# Side-chain choices for a minibinder against an NTF2 family protein

The surface this 69-residue minibinder covers is a largely hydrophobic stretch of β-sheet, with adjoining loops, on a nuclear transport factor 2 family protein from Actinomycetes. All structures and binding effects here are computed, and none has been tested experimentally.

Target: MTHEQLVGEYLEALAQGSTERVLALFSPSGRVDSPLYGTLPAAEFYPALFADTGQSRLTLRTTMAGQLDGLPVVSFWFDFDWTLASGEPAPFTVVDVAELDSAGLITTLHIVYDTAPIRAAFERQQSA

Starting binder and first lead: GRPPKPGELKVVFTVDGYTLGMYTPKKEALKEVRDMAEAFANHENPKQRRFFRRMVRAIRREVRRKLRQ

The two are predicted to dock like this:
């Protein structure tokens, strides 16, 4: 799978809310480092994200690819037009950094964005 | 990586141990860098803000170098 195919499948799986499709891209012990949800196994993060989501539109801006210490890395900048399950909008722009194993599966996904503009909407939903 | 298409830049840079490459249209390259810098200017986490600042600087330097060729 090319880095472009990996990013395309990831964003499509997110847009569909498909835990199965997303987890197929992760190693069995793969983890996500999220500014809202903390550091979690991917198998815990995506069900939680989708439970909090009403809908989303994802627009890719840029894909970057390379390596860290000899292992593949894919990074991508995209807009996450997030509508929470509450119906409140919580849009953000984000860079993901996906560190891959030698089989091309994601071992760690770093999600990086500024939560300040959307934190109140997220906290309102969590206390409802 | 593939070679760049006509009208395209291939940019390779290093930040915090990562070596990364990207493709960007020549005409949009500096605007894309500017848009990235603005999008992450107010990142609440100081460590991640520094990472993005270093990344944007590295990309901008390589874009400028490639455009001068």
């Amino acid at each position: 799978m090319t880095h472009e195919q990996l990013v395309g499948e990831y964003l499509e799986a997110l847009a569909q809310g498909s835990t199965e499709r997303v987890l197929a891209l992760f190693s069995p012990s793969g983890r996500v480092d999220s500014p809202l949800y903390g550091t979690l196994p991917a198998a815990e993060f995506y069900p939680a994200l989708f439970a909090d989501t009403g809908q989303s539109r994802l627009t890719l801006r840029t894909t970057m690819a390379g390596q860290l210490d000899g292992l593949p890395v894919v990074s991508f900048w995209f807009d996450f037009d997030w509508t929470l399950a509450s119906g409140e909008p919580a849009p953000f722009t984000v860079v993901d950094v996906a560190e891959l194993d030698s089989a091309g599966l994601i071992t760690t996904l770093h999600i990086v964005y500024d939560t300040a503009p959307i934190r109140a909407a997220f906290e309102r939903q969590q206390s409802a | 990586g593939r070679p760049p298409k006509p009208g395209e830049l291939k940019v390779v840079f290093t930040v915090d141990g990562y070596t990364l490459g990207m493709y960007t249209p020549k005409k949009e390259a500096l605007k894309e860098v500017r848009d990235m810098a603005e999008a992450f200017a107010n990142h609440e986490n100081p460590k991640q803000r520094r990472f993005f600042r270093r990344m944007v600087r590295a990309i901008r330097r390589e874009v400028r170098r490639k455009l001068r060729q």

## 1. Positions 22 and 36

The first mutant changes binder methionine 22 to leucine and methionine 36 to arginine. Met22 rests on target Thr62 and Met64, and Met36 on target Trp77. With both mutations in place, the binder is predicted to fall far below the current lead. No reliable pose emerges, but burying arginine's charge is a plausible cost.

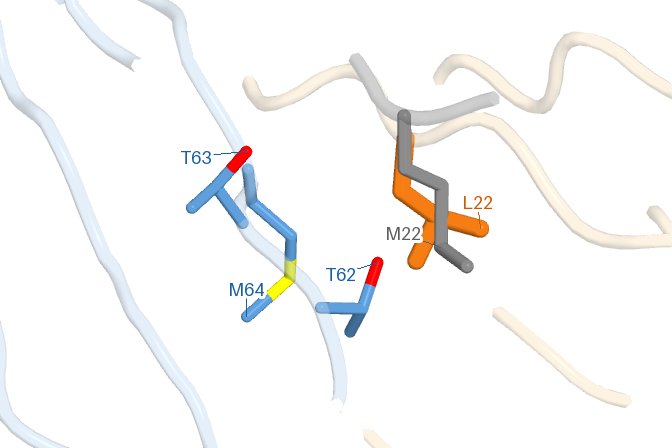
Methionine 22 to leucine near target Thr62 and Met64, with the old side chain gray, the new orange and target residues blue. Here and below, any dashes link polar atoms that lie close in one sampled model; only those that persist from model to model count as bonds in the text.

## 2. Positions 18 and 20

Tyrosine 18 goes to isoleucine and leucine 20 to arginine. Tyr18 covers target Leu68, Val73 and Val97 and hydrogen-bonds to Glu99; Leu20 meets target Ala65 and Val73. The modelled interaction loses much of its strength against the current lead. Placement is uncertain, though a lost ring and an added charge probably suit this greasy patch poorly.

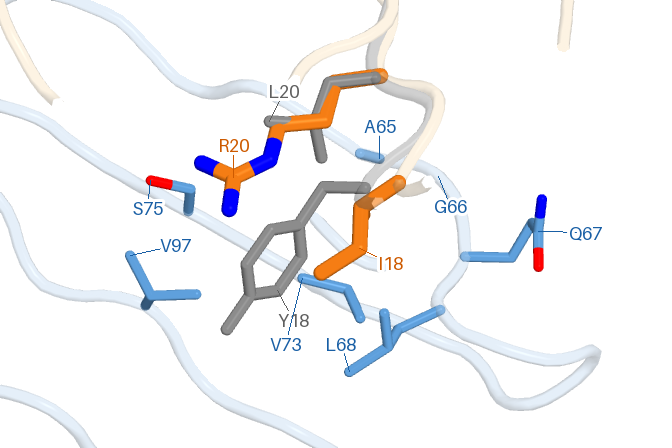
Tyrosine 18 to isoleucine and leucine 20 to arginine, overlaid on the earlier pose near target Ala65, Leu68 and Val73.

## 3. Positions 20 and 32

Leucine 20, on target Ala65 and Val73, goes to isoleucine, and glutamate 32, hydrogen-bonded to target Thr62, to lysine. Introducing these sharply decreases predicted affinity relative to the current lead. Without a dependable pose, branching and charge reversal both remain suspects.

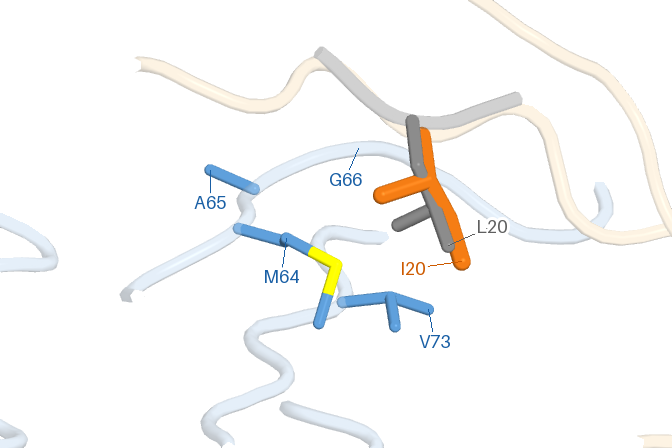
Leucine 20 to isoleucine near target Ala65 and Val73.

## 4. Positions 13 and 18

Consider phenylalanine 13 to tyrosine and tyrosine 18 to arginine, whose original rings cover target Met64 and the Val73 patch respectively. Relative to the current lead, computed affinity is greatly lowered. Contacts are unresolved; arginine could pair with target Glu99 but may replace a packed ring badly.

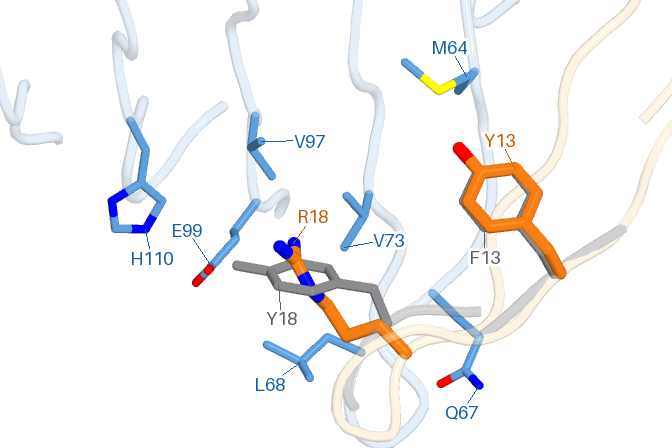
Phenylalanine 13 to tyrosine and tyrosine 18 to arginine, overlaid on the earlier pose near target Met64, Val73 and Glu99.

## 5. Positions 18 and 21

Tyrosine 18, on that same patch, goes to histidine, and glycine 21, backbone-paired with target Ala65, to alanine. So modified, the binder is expected to underperform the current lead severely. No convincing pose results; perhaps histidine is too small and polar.

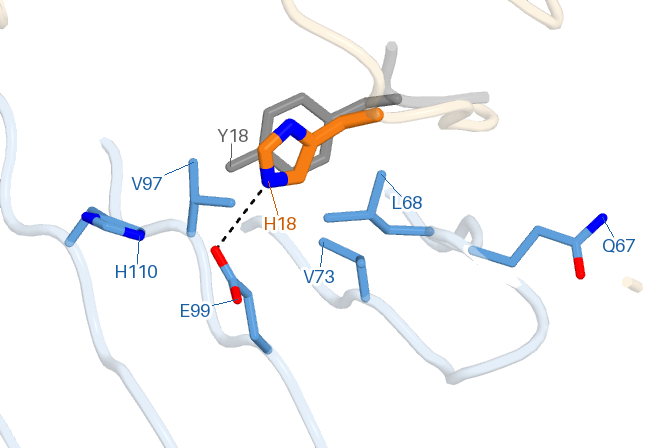
Tyrosine 18 to histidine near target Leu68, Val73 and Glu99.

## 6. Positions 20 and 32

Leucine 20 to valine and glutamate 32 to aspartate shorten side chains that reach target Val73 and Thr62 respectively. The predicted interaction is far weaker than the current lead's. Lost reach could explain this, though no trustworthy pose confirms it.

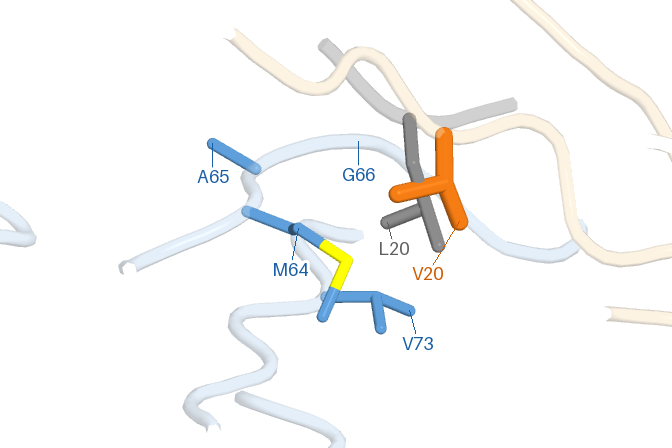
Leucine 20 to valine near target Ala65 and Val73.

## 7. Positions 21 and 32

Glycine 21 goes to tyrosine and glutamate 32 to phenylalanine. The originals hydrogen-bond to the target's Ala65 backbone and Thr62 respectively. Introducing the pair increases predicted affinity, and this mutant becomes the current lead.

Tyr21 keeps the backbone bond and lies against target His3 and Ala65, while Phe32 covers target Thr62 and Trp77 from the first helix. The added packing probably outweighs binder His43's lost hydrogen bond to target Tyr113, but neither mutation can take sole credit.

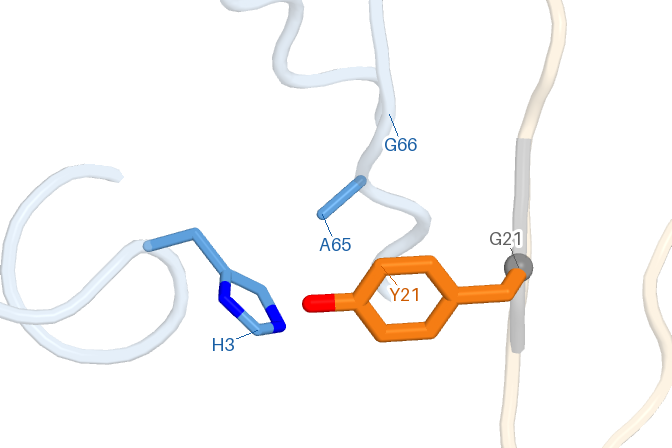
Glycine 21 to tyrosine near target His3 and Ala65.

## 8. Positions 22 and 34

Take methionine 22 to glycine and arginine 34 to glutamate. Met22 sits on target Met64, while Arg34 has no lasting target contact. Predicted affinity is lowered relative to the current lead. Gly22 only grazes the target, and binder Leu20 and Met55 lose target Ala65 and Met64 respectively, suggesting that glycine loosens the surrounding packing.

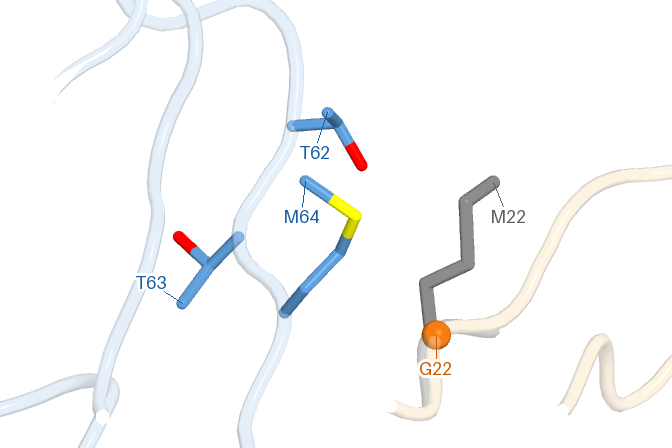
Methionine 22 to glycine near target Thr63 and Met64.

## 9. Positions 43 and 52

Histidine 43, in a loop against target Tyr113 and Asp114, goes to isoleucine. Phenylalanine 52, in the second helix against target Val95 and Val112, goes to methionine. With these in place, the binder is predicted to outbind the current lead by a wide margin, and both carry forward.

The new residues keep the same partners, so contacts alone don't explain the gain. Flexible methionine may fit the valines better, or position 43 may become easier to bury.

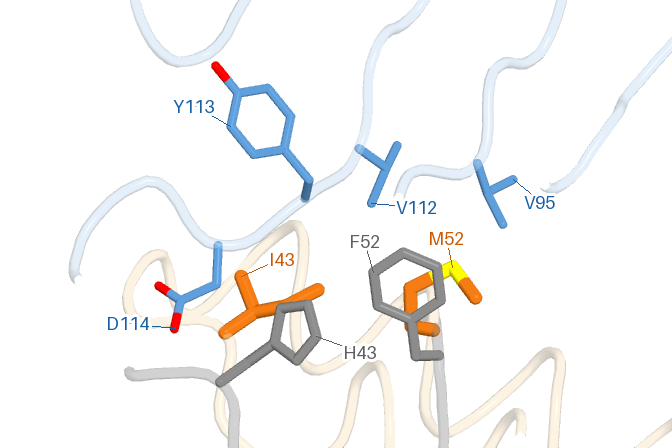
Histidine 43 to isoleucine and phenylalanine 52 to methionine near target Val95, Val112, Tyr113 and Asp114.

## 10. Positions 20 and 36

Leucine 20, on target Ala65 and Val73, goes to isoleucine, and methionine 36, on target Trp77, to phenylalanine. The modelled interaction keeps roughly the strength of the current lead, which stays. Ile20 shifts to target Met64, and Phe36 adds target Val95. This casts suspicion on the lysine in mutant 3, although the background differs.

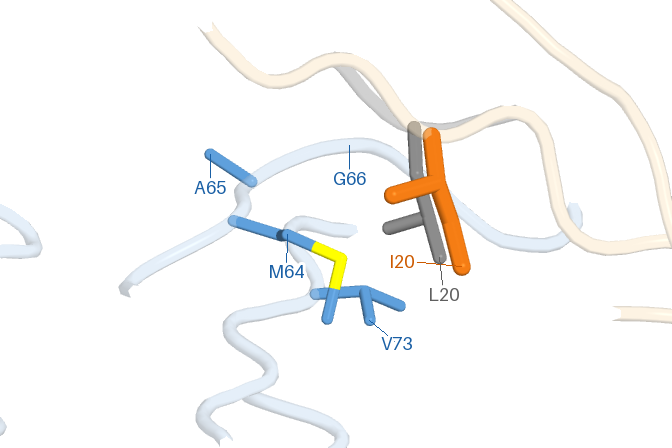
Leucine 20 to isoleucine near target Met64, Ala65 and Val73.

## 11. Positions 17 and 32

Glycine 17, skimming target Gln67 and Leu68, goes to tyrosine, and phenylalanine 32, on target Thr62 and Trp77, to isoleucine. Introducing them leaves predicted affinity near the current lead's. Both new residues only brush those partners, so a ring at 32 seems dispensable.

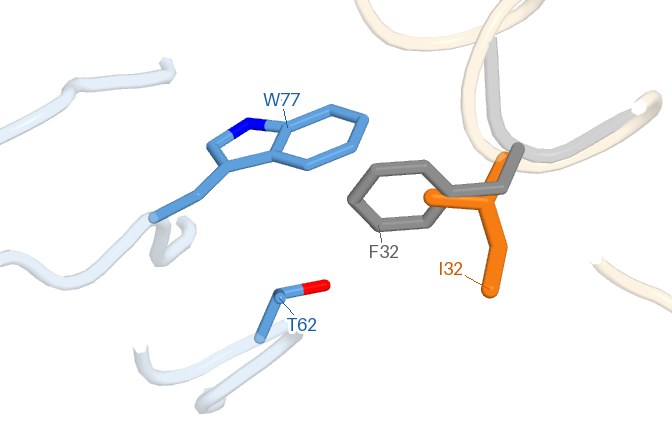
Phenylalanine 32 to isoleucine near target Thr62 and Trp77.

## 12. Positions 21 and 36

Consider tyrosine 21 to asparagine and methionine 36 to tyrosine, replacing residues on target His3 and Ala65, and on Trp77, respectively. Computed affinity is about level with the current lead's. Asn21 trades packing for another hydrogen bond to the Ala65 backbone, while Tyr36 spans target Met64, Trp77 and Val95, possibly compensating.

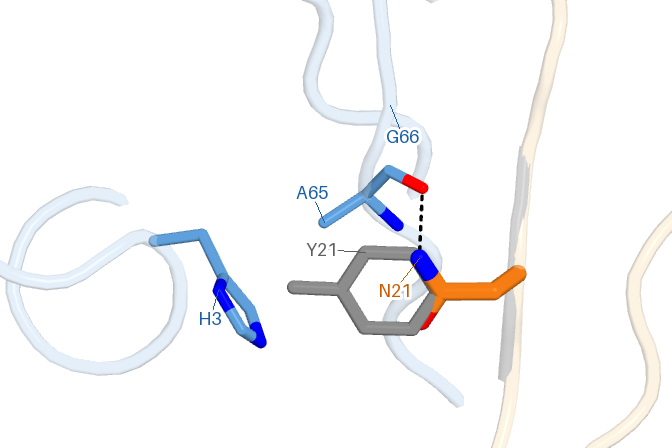
Tyrosine 21 to asparagine near target His3 and Ala65.

## 13. Positions 32 and 43

Phenylalanine 32, on target Thr62 and Trp77, goes to alanine, and isoleucine 43, on target Tyr113 and Asp114, to valine. With both trimmed, the modelled binder appears to match the current lead. Ala32 hardly reaches Trp77, but binder Val43 and Phe40 both meet target Val112 and Tyr113, which may offset that.

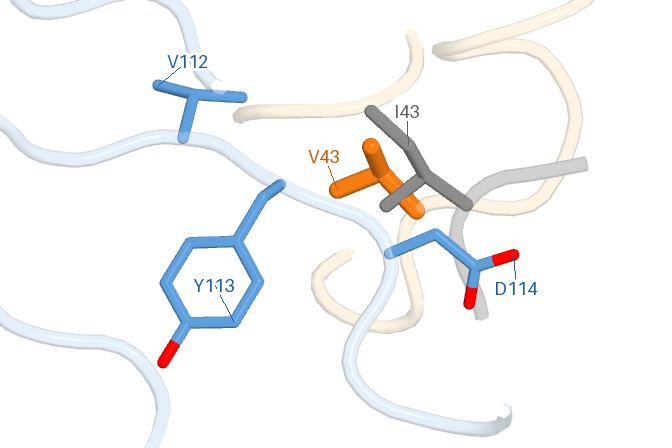
Isoleucine 43 to valine near target Val112 and Tyr113.

## 14. Positions 20 and 21

Leucine 20 goes to phenylalanine and tyrosine 21 to glutamate; both originals touch target Ala65. The predicted interaction holds about the current lead's strength. Phe20 reaches target Met64, Gly66, Val73 and Ser75, suggesting room for a larger hydrophobe. Glu21 loses target His3 but retains the backbone pairing.

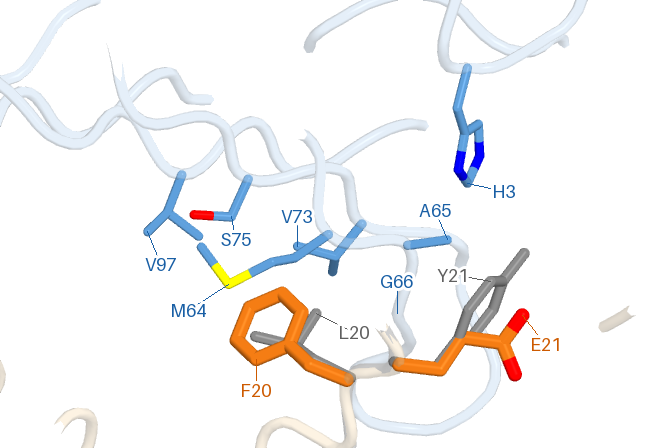
Leucine 20 to phenylalanine and tyrosine 21 to glutamate near target His3, Ala65 and Val73.

## 15. Positions 21 and 48

Tyrosine 21, on target His3 and Ala65, goes to valine, and glutamine 48 to tryptophan. Gln48 touches target Val112 and bonds to the Ile111 and Tyr113 backbone. These mutations leave expected affinity essentially at the current lead's level. Val21 stays backbone-paired, and Trp48 leans on target His110 and Val112, perhaps replacing hydrogen bonds with buried surface.

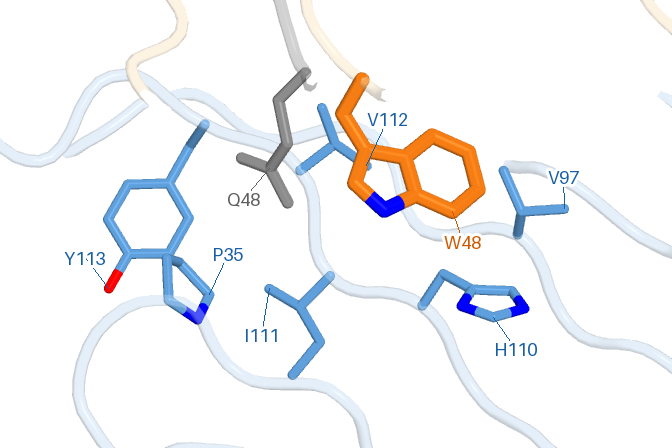
Glutamine 48 to tryptophan near target His110, Val112 and Tyr113.

## 16. Positions 21 and 22

Take tyrosine 21 to methionine and methionine 22 to tryptophan, where the strand meets target His3, Ala65 and Met64. Predicted affinity is neither clearly raised nor lowered against the current lead. Met21 keeps only the backbone bond, apparently what matters there. Trp22 still covers target Met64 and hydrogen-bonds to Thr62.

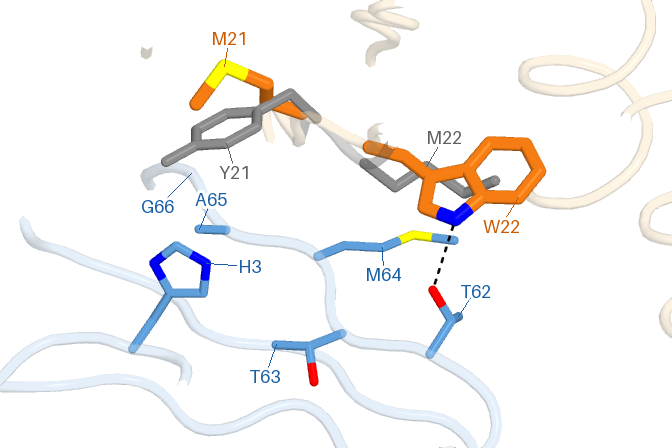
Tyrosine 21 to methionine and methionine 22 to tryptophan near target Thr62, Met64 and Ala65.

## 17. Positions 40 and 43

Phenylalanine 40, on target Trp77 and Thr93 through Val95, goes to leucine, and isoleucine 43, on target Tyr113 and Asp114, to asparagine. With these, the binder is predicted to roughly match the current lead. Leu40 loses only target Val94, and Asn43 bonds to the Tyr113 backbone, suggesting that position 43 need not be hydrophobic.

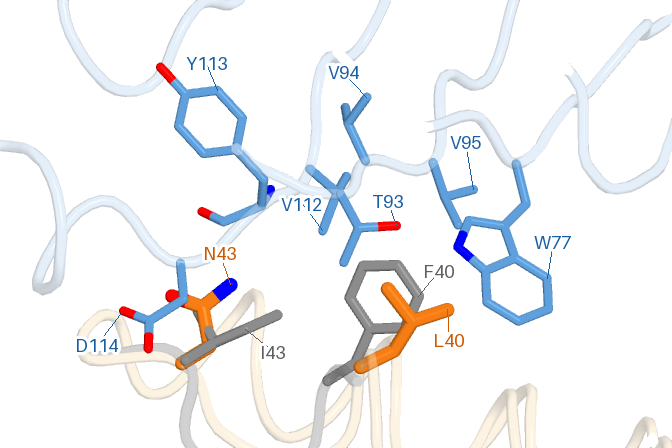
Phenylalanine 40 to leucine and isoleucine 43 to asparagine near target Trp77, Val95 and Tyr113.

## What this target wants

The best design by prediction is mutant 9, far ahead of the start and carrying Tyr21, Phe32, Ile43 and Met52: GRPPKPGELKVVFTVDGYTLYMYTPKKEALKFVRDMAEAFANIENPKQRRFMRRMVRAIRREVRRKLRQ

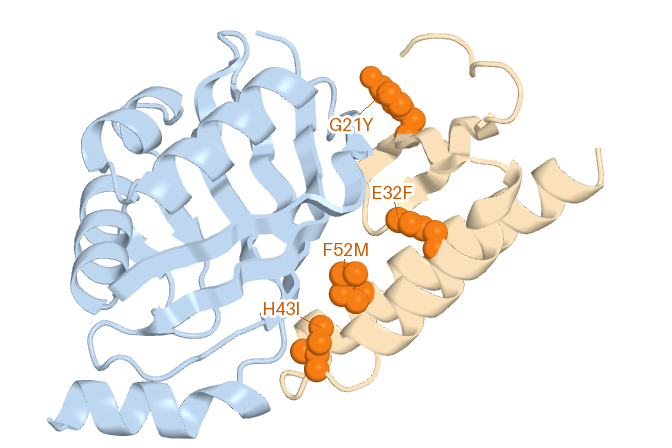
The final complex, with the target pale blue, the binder pale orange and side chains differing from the start as orange spheres.

The predictions favor a binder strand whose positions 19 and 21 pair with the backbone of target Gln67 and Ala65. Along it, they favor tyrosine at 18 and substantial hydrophobes at 20 and 22, with binder Phe13 helping to cover target Met64.

In the helices, they favor nonpolar or aromatic residues at 36 and 40 over target Trp77, an uncharged residue at 32, and methionine at 52 against target Val95 and Val112, though its contribution is never isolated. Positions 21, 43 and 48 accept varied chemistry, and further bulk brings no clear predicted gain.

They argue against replacing Tyr18, putting glycine at 22, or placing charges at 20, 32 or 36, with the caveat that every one of these warnings rests on paired mutations.